Client: The target is an SMI1/KNR4 family protein from Austwickia sp. TVS 96-490-7B: MSHKDYIRATSVIREKIEDCDLVGPRNHDLIVAAEAILGFTFPRDLRHFIAEFGAGDIGGSEVYGVVANRPDSVGPPDGVKLTVLARTEWSLPANFFVLYFDGFEYYYIIDCKSSEDPPILAWFPGEAVNPKKEFITHGSFGEFLEELASWIEE

The starting minibinder is: SAYRLAIGMRFFKEFNKIYRKYRGKSIEEQVAIFEKYLKDKGVSDDDSAVALELFRKFLKYKFQ

Here is the predicted structure of the unmutated complex.
């Protein structure tokens, strides 16, 4: 279970918060409103991340999350708006949340209904989601976040 | 493609490292730094061409 990776990652983020640009804590009502729009609940560690940090830049890497409960939210790092757009414009299946763009080709997505701690997949907009091993970027959200946090120190 | 994804994943840490260290430099200057890194590491010409293409895309995204 990758929860230990998540704990280590968030410890680093808190220590180096001045190298981040995060929107900050999202309260329960804001998260529930986001989940209602999306049609699923967030997996455990993603939900913890949103509750404490919301969304935003971690040392130069922008993680999508929950910014506001309004449908007219500004762009990045609003993952709710981006996920809804990805469904309507690029055929993203309804269970996935969009976490991150790699800067050149692939979005990183997470299946919010498959398990408590699902893997992160690379997805090219407009194509079918591919669960094969070579499209798994990280075994969990905690591993993903720990990699981003490791880059703050560099 | 799976190949391009693999190249991107292989060098993604270095993309971020160069960008963070050389933020004040132009795209061309940062690409030159990454090209030197690829040569110093003995990366093949074919892999280097793809890596450089992906790095340019990465920088254009970051400079938006």
């Amino acid at each position: 279970m990758s929860h230990k990776d998540y704990i280590r990652a968030t410890s680093v983020i808190r220590e180096k918060i001045e190298d981040c640009d995060l929107v900050g804590p999202r309260n329960h009502d804001l998260i529930v409103a986001a989940e209602a729009i999306l049609g699923f609940t967030f997996p455990r560690d993603l939900r913890h991340f949103i509750a404490e940090f919301g969304a935003g830049d971690i040392g130069g890497s922008e993680v999508y999350g929950v910014v506001a409960n309004r449908p007219d939210s500004v762009g990045p790092p609003d993952g709710v708006k981006l996920t809804v757009l990805a469904r309507t414009e690029w055929s993203l299946p309804a269970n996935f949340f969009v976490l991150y763009f790699d800067g050149f080709e692939y979005y990183y997505i997470i299946d919010c209904k498959s398990s408590e701690d699902p893997p992160i997949l690379a997805w090219f907009p407009g194509e079918a989601v591919n669960p094969k091993k070579e499209f798994i970027t990280h075994g969990s959200f905690g591993e993903f976040l720990e990699e981003l946090a490791s880059w703050i120190e560099e | 493609s799976a190949y391009r994804l693999a190249i991107g994943m292989r060098f993604f840490k270095e993309f971020n490292k160069i960008y963070r260290k050389y933020r004040g430099k132009s795209i061309e200057e940062q690409v030159a730094i990454f090209e030197k890194y690829l040569k110093d590491k003995g990366v093949s010409d074919d892999d280097s061409a793809v890596a450089l293409e992906l790095f340019r895309k990465f920088l254009k995204y970051k400079f938006q």

Consultant: All the structures and outcomes here are computed predictions, with no experimental check.

Client: The first mutant is F58E, in the binder's third helix. F58 has no assignable contacts, since the starting design cannot be placed reliably on the target. Is binding diminished?

Consultant: Yes, predicted binding is diminished. The mutant's placement is also uncertain, so contacts cannot explain why. The starting design remains the template, the best design so far, on which each substitution is made.

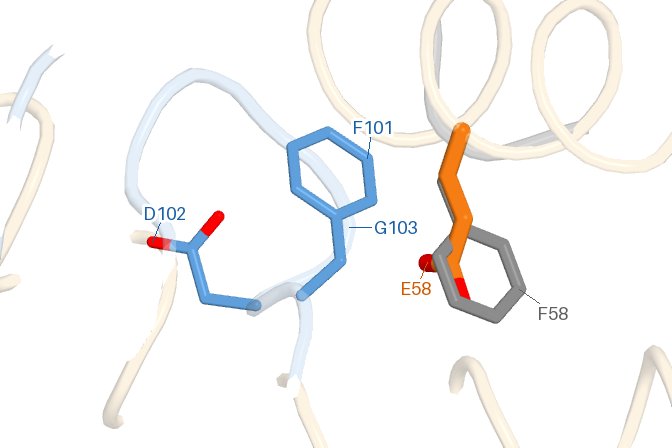
F58E near target F101, D102 and G103, with the old binder laid onto the new pose, the old side chain gray, the new one orange and target residues blue. These views use one predicted model apiece and draw its polar contacts as dashes; the text goes by what most predictions agree on, which may be fewer bonds.

Client: Binder R20, in the first helix, likewise has no clear partner. Does R20K weaken the interaction?

Consultant: No, the modelled interaction is essentially unaffected. The positive charge is conserved and the binding mode stays unresolved. The template keeps R20.

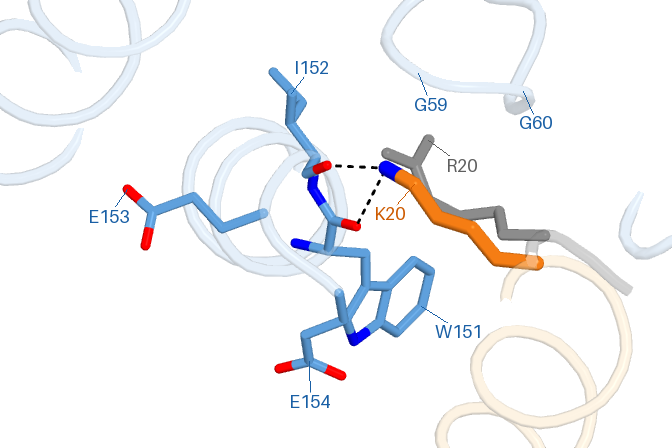
R20K near target G59, G60 and W151.

Client: M9, in the same helix, also lacks reliable contacts. How would you describe the impact of M9R?

Consultant: Strongly positive, by prediction. The binder now takes a defined position, with R9 hydrogen bonding to target Y108 and the backbone of T137, and resting against T137. Arginine matches methionine's long reach and adds hydrogen bond donors, which plausibly anchor the helix. M9R joins the template.

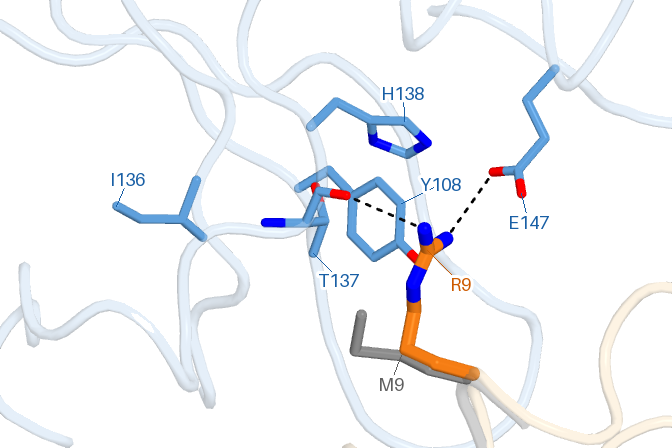
M9R near target Y108, T137 and E147.

Client: Binder A2 sits against target E134 and F135. How does A2L fare compared with the template?

Consultant: It is predicted to fare worse. Leucine touches the same residues, and binder F58 gains contact with target G103, but R9 loses its bond to target Y108. The extra bulk may nudge the helix, so A2 stays.

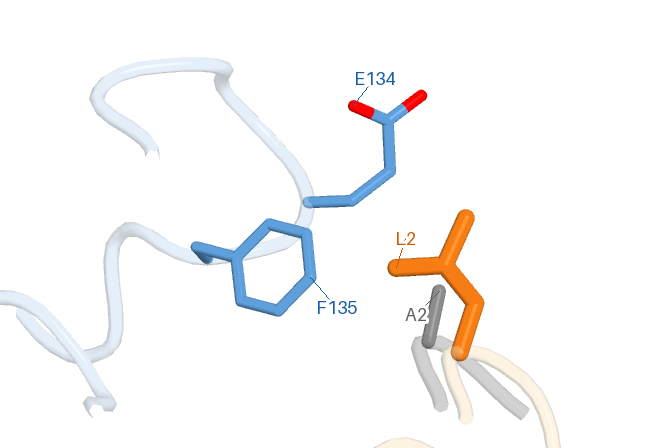
A2L beside target E134 and F135.

Client: The backbone of binder S1 hydrogen bonds to target Y106. Would you classify binding with S1K as increased, decreased or unchanged?

Consultant: Decreased, in the prediction. The backbone bond survives and lysine finds no new partner, so the contacts leave the decline unexplained.

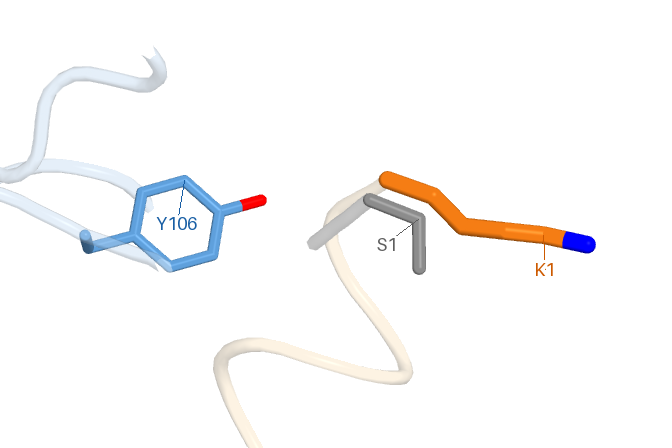
S1K beside target Y106.

Client: N16, in the binder's first helix, only grazes target S61 and W151. Is binding diminished in the N16H mutant?

Consultant: No, it is predicted to be enhanced. Histidine settles against target W151, its flat ring probably offering the tryptophan more surface than the small amide does. N16H is carried forward with M9R.

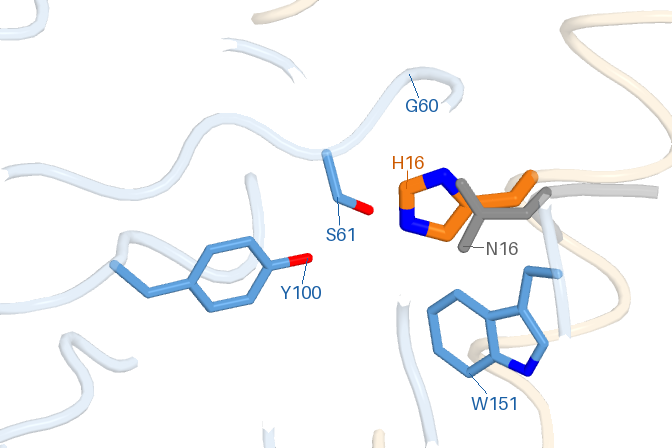
N16H near target S61 and W151.

Client: L5, also in the first helix, nestles among target Y106, A122 and F135. Does L5A weaken the interaction?

Consultant: Yes, it greatly weakens the computed interaction. Alanine still meets both aromatics but falls short of A122. Binder R9 also loses its links to target Y108 and E147, and binder K13 leaves target W151. Underfilling this hydrophobic patch seems to unsettle the helix further along.

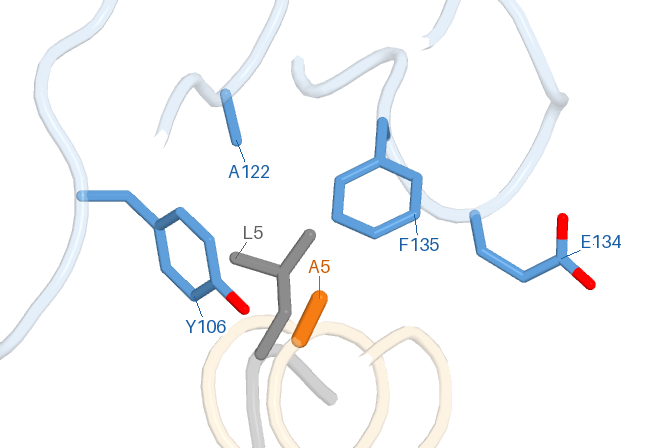
L5A among target Y106, A122 and F135.

Client: In the template, R9 hydrogen bonds to target Y108 and forms a salt bridge with target E147. What is the impact of R9Y?

Consultant: Very negative, most likely. Tyrosine merely brushes target T137 in the model. A rigid, neutral ring apparently cannot replace arginine's charged tip.

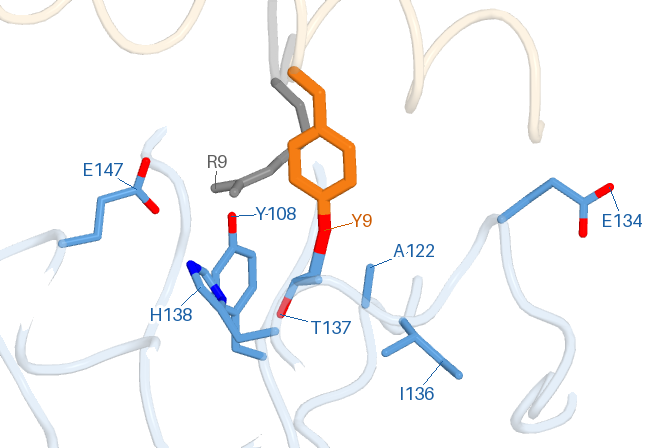
R9Y near target Y108, T137 and E147.

Client: How does L5M fare against the template, where leucine contacts target Y106, A122 and F135?

Consultant: It is expected to fare far worse, although methionine keeps those partners. Binder R20 gains contact with target I152, while binder L54 and K57 lose hold of target E105. The patch may prefer leucine's branched shape to a flexible chain.

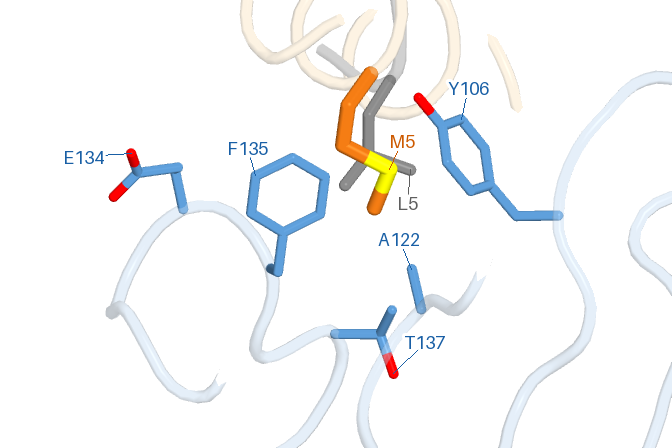
L5M among target Y106, A122 and F135.

Client: Binder K13 lies along target W151 and pairs with the charge of target E154. How would you classify binding with K13Y?

Consultant: About unchanged, as modelled. Tyrosine keeps the W151 contact and gives up the salt bridge, perhaps compensating through aromatic packing. The template retains K13.

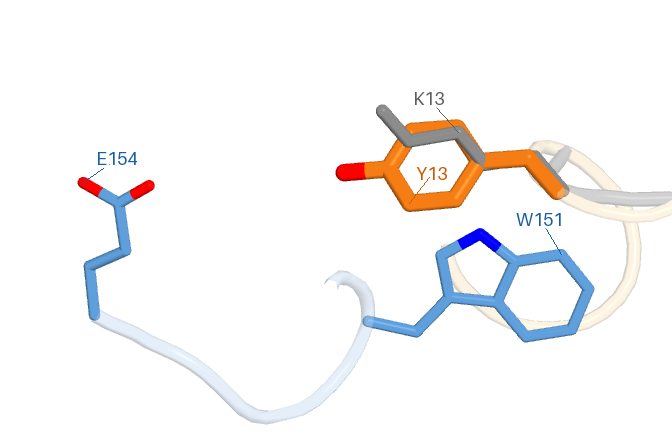
K13Y beside target W151 and E154.

Client: R9L replaces the arginine that engages target Y108 and E147. Is binding diminished?

Consultant: Yes, predicted binding is sharply diminished. Leucine leans on target T137 but can form neither the hydrogen bond nor the salt bridge. Together with methionine and tyrosine, it suggests that bulk alone is insufficient here.

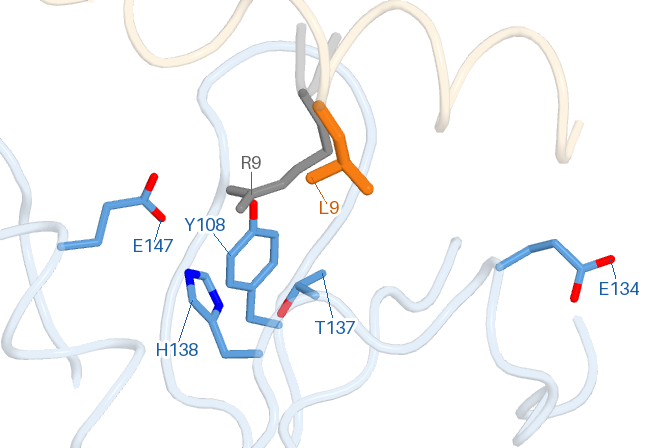
R9L near target Y108, T137 and E147.

Client: F12, midway along the binder's first helix, is surrounded by target Y100, D102, F104 and W151. Does F12H weaken the interaction?

Consultant: No, the modelled interaction tightens greatly. Histidine keeps those neighbours and adds a hydrogen bond to the backbone of target D102. Elsewhere, binder R20 bonds to the target's G59 backbone and binder F58 meets target G103, while R9 loses its bond to target Y108 and L54 parts from target E105. A compact polar ring probably suits this aromatic pocket with its accessible backbone. F12H joins the template.

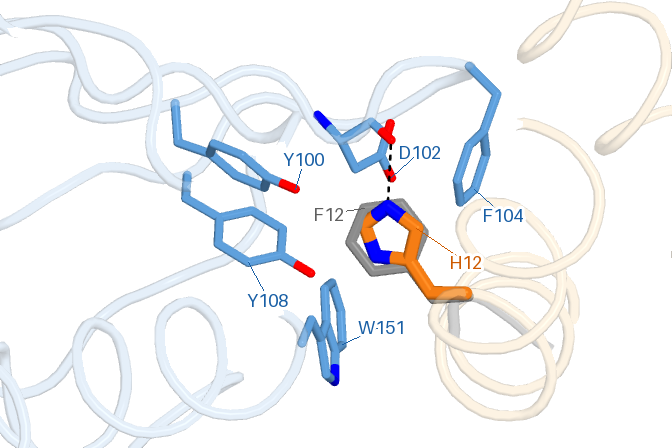
F12H among target Y100, D102, F104 and W151.

Client: In this template, L5 still touches target Y106, A122 and F135. How would you describe the impact of L5P?

Consultant: Strongly negative, by prediction. Proline misses A122, and binder S1 loses its bond to target Y106. Binder R9 trades its bonds with the target's T137 backbone and E147 for one to the E134 backbone. Lacking a backbone amide hydrogen, proline may distort the helix as well as underfill the patch.

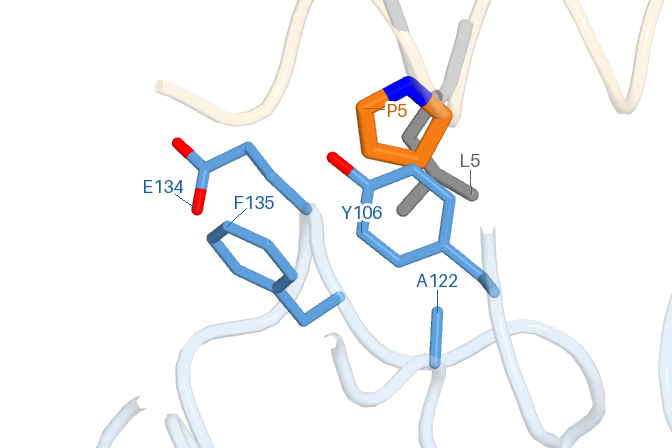
L5P among target Y106, A122 and F135.

Client: And how does L5E fare, replacing that same leucine against target Y106, A122 and F135?

Consultant: Far worse in the prediction, and the binder can no longer be placed with confidence. Burying a carboxylate against a hydrophobic surface is probably too costly.

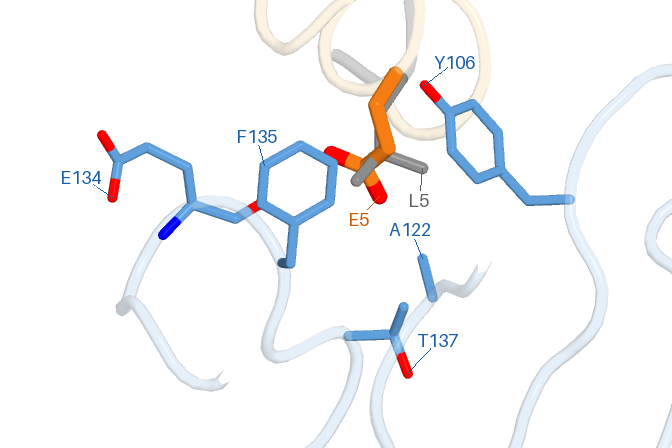
L5E near target Y106, A122 and F135.

Client: Binder R20 now hydrogen bonds to the backbones of target G59 and W151. Is binding with R20W increased, decreased or unchanged?

Consultant: Decreased, as computed. Tryptophan loses those bonds and only skims target E153. Arginine's flexible reach and spread of donors seem better suited to backbone carbonyls.

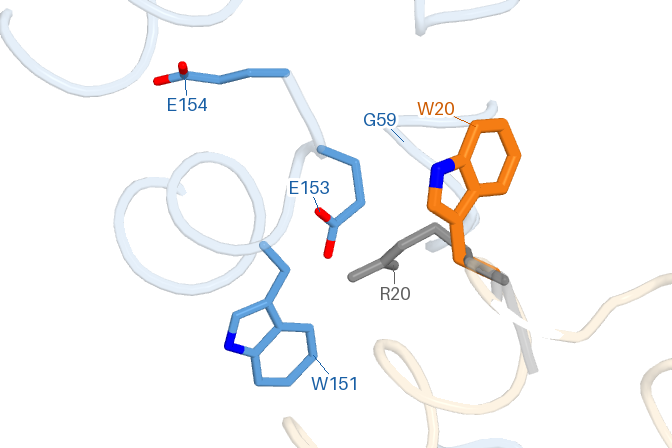
R20W near target G59, W151 and E153.

Client: L5Y puts a ring where leucine meets target Y106, A122 and F135. Is binding diminished?

Consultant: Yes, predicted binding falls steeply. Tyrosine keeps those contacts and reaches target T137, and binder L54 regains target E105. However, binder A2 and R9 lose their packing against target E134 and T137, respectively. The larger ring may crowd its neighbours out of place.

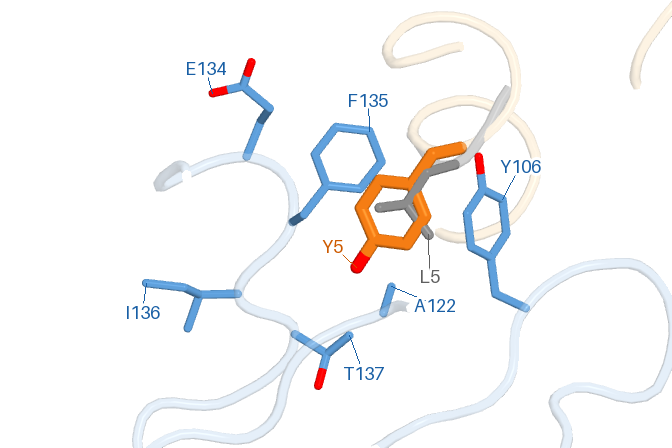
L5Y among target Y106, A122, F135 and T137.

Client: Binder H12 sits among target Y100, D102, F104 and W151, bonding to the D102 backbone. Does H12Y weaken the interaction?

Consultant: Yes, it weakens the modelled interaction severely, even though tyrosine keeps all of that and adds a hydrogen bond to target Y100. Binder R9 switches its bond from the target's T137 backbone to Y108, and L54 gains target E105, while A2 loses target E134 and F58 loses target G103. Since phenylalanine also trails histidine, the pocket may seat the binder best around a smaller ring.

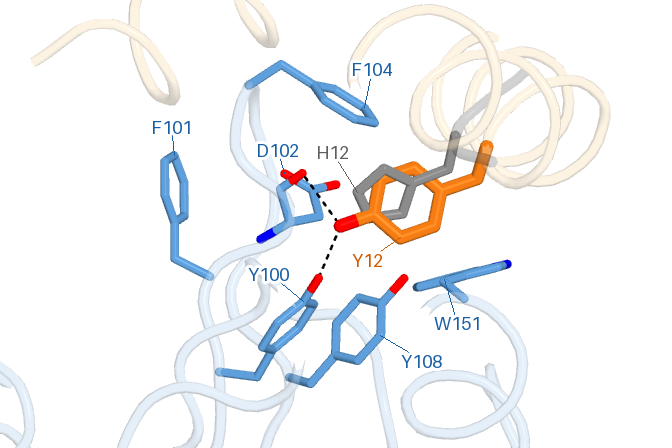
H12Y among target Y100, D102, F104 and W151.

Client: Binder S1 holds target Y106 through a backbone hydrogen bond. What is the impact of S1Y?

Consultant: Negative, most likely. In the model that bond persists, tyrosine touches and hydrogen bonds to target E127, and binder L54 gains target E105. These added contacts do not account for the decline.

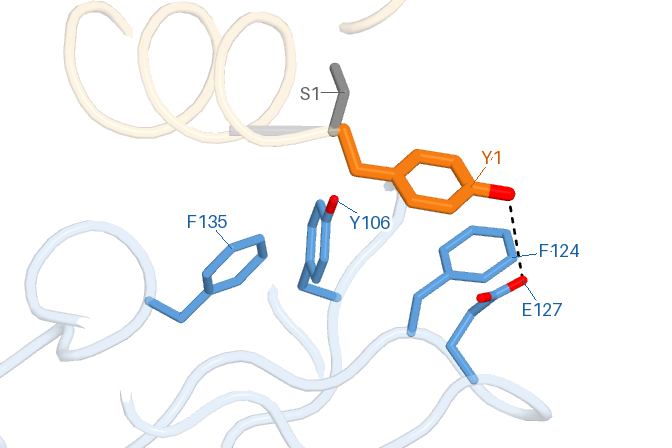
S1Y near target Y106 and E127.

Client: K57, in the binder's third helix, rests on target F104 and forms a salt bridge with target E105. How does K57R fare against the template?

Consultant: It is predicted to fare about equally. Arginine preserves both interactions, though binder R20 loses its bond to the target's G59 backbone. Either long, positive side chain seems to serve, and K57 stays.

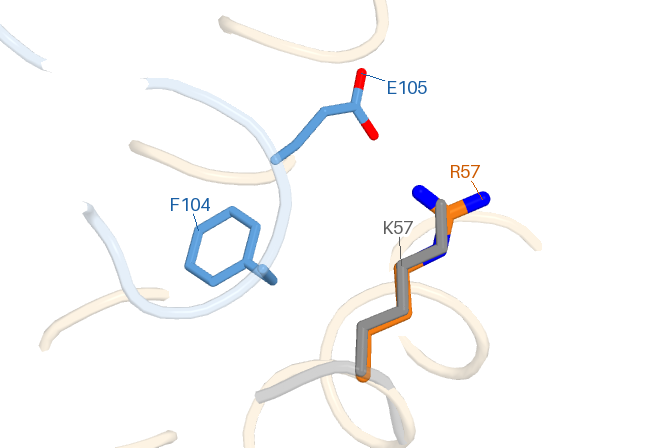
K57R beside target F104 and E105.

Client: Which design is best overall?

Consultant: M9R+F12H+N16H, which has a confidently modelled interface and is predicted to bind far better than the start: SAYRLAIGRRFHKEFHKIYRKYRGKSIEEQVAIFEKYLKDKGVSDDDSAVALELFRKFLKYKFQ

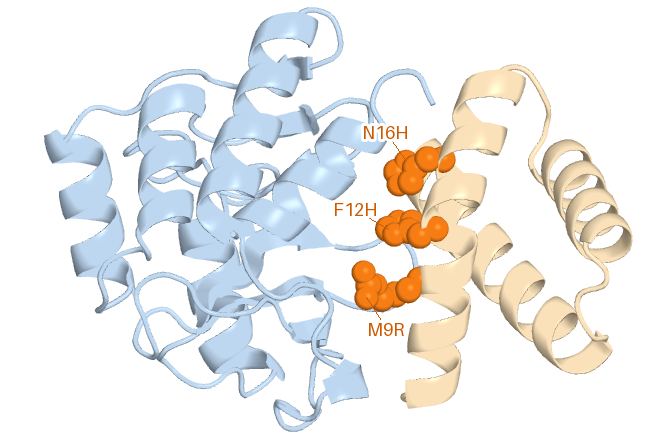
The final complex, with the target pale blue, the binder pale orange and the side chains of M9R+F12H+N16H as orange spheres.

Client: What does this target want from a binder?

Consultant: The predictions favor an interface carried by the binder's first helix. They call for leucine at 5 against target Y106, A122 and F135; arginine at 9 to reach target E147 and the T137 backbone; and histidine at 12, fitting among the target's aromatics while bonding to its D102 backbone. Histidine at 16 adds a ring against target W151, and arginine at 20 reaches the target's backbone.

The binder's third helix lends support, with L54, K57, F58 and Y61 covering target F101, G103 and F104, and either lysine or arginine at 57 pairing with target E105.

The predictions disfavor larger residues at binder positions 1 and 2, every tested replacement for leucine at 5, neutral side chains at 9, bigger rings at 12 and tryptophan at 20. On this target they appear to reward a precise fit more than extra contacts.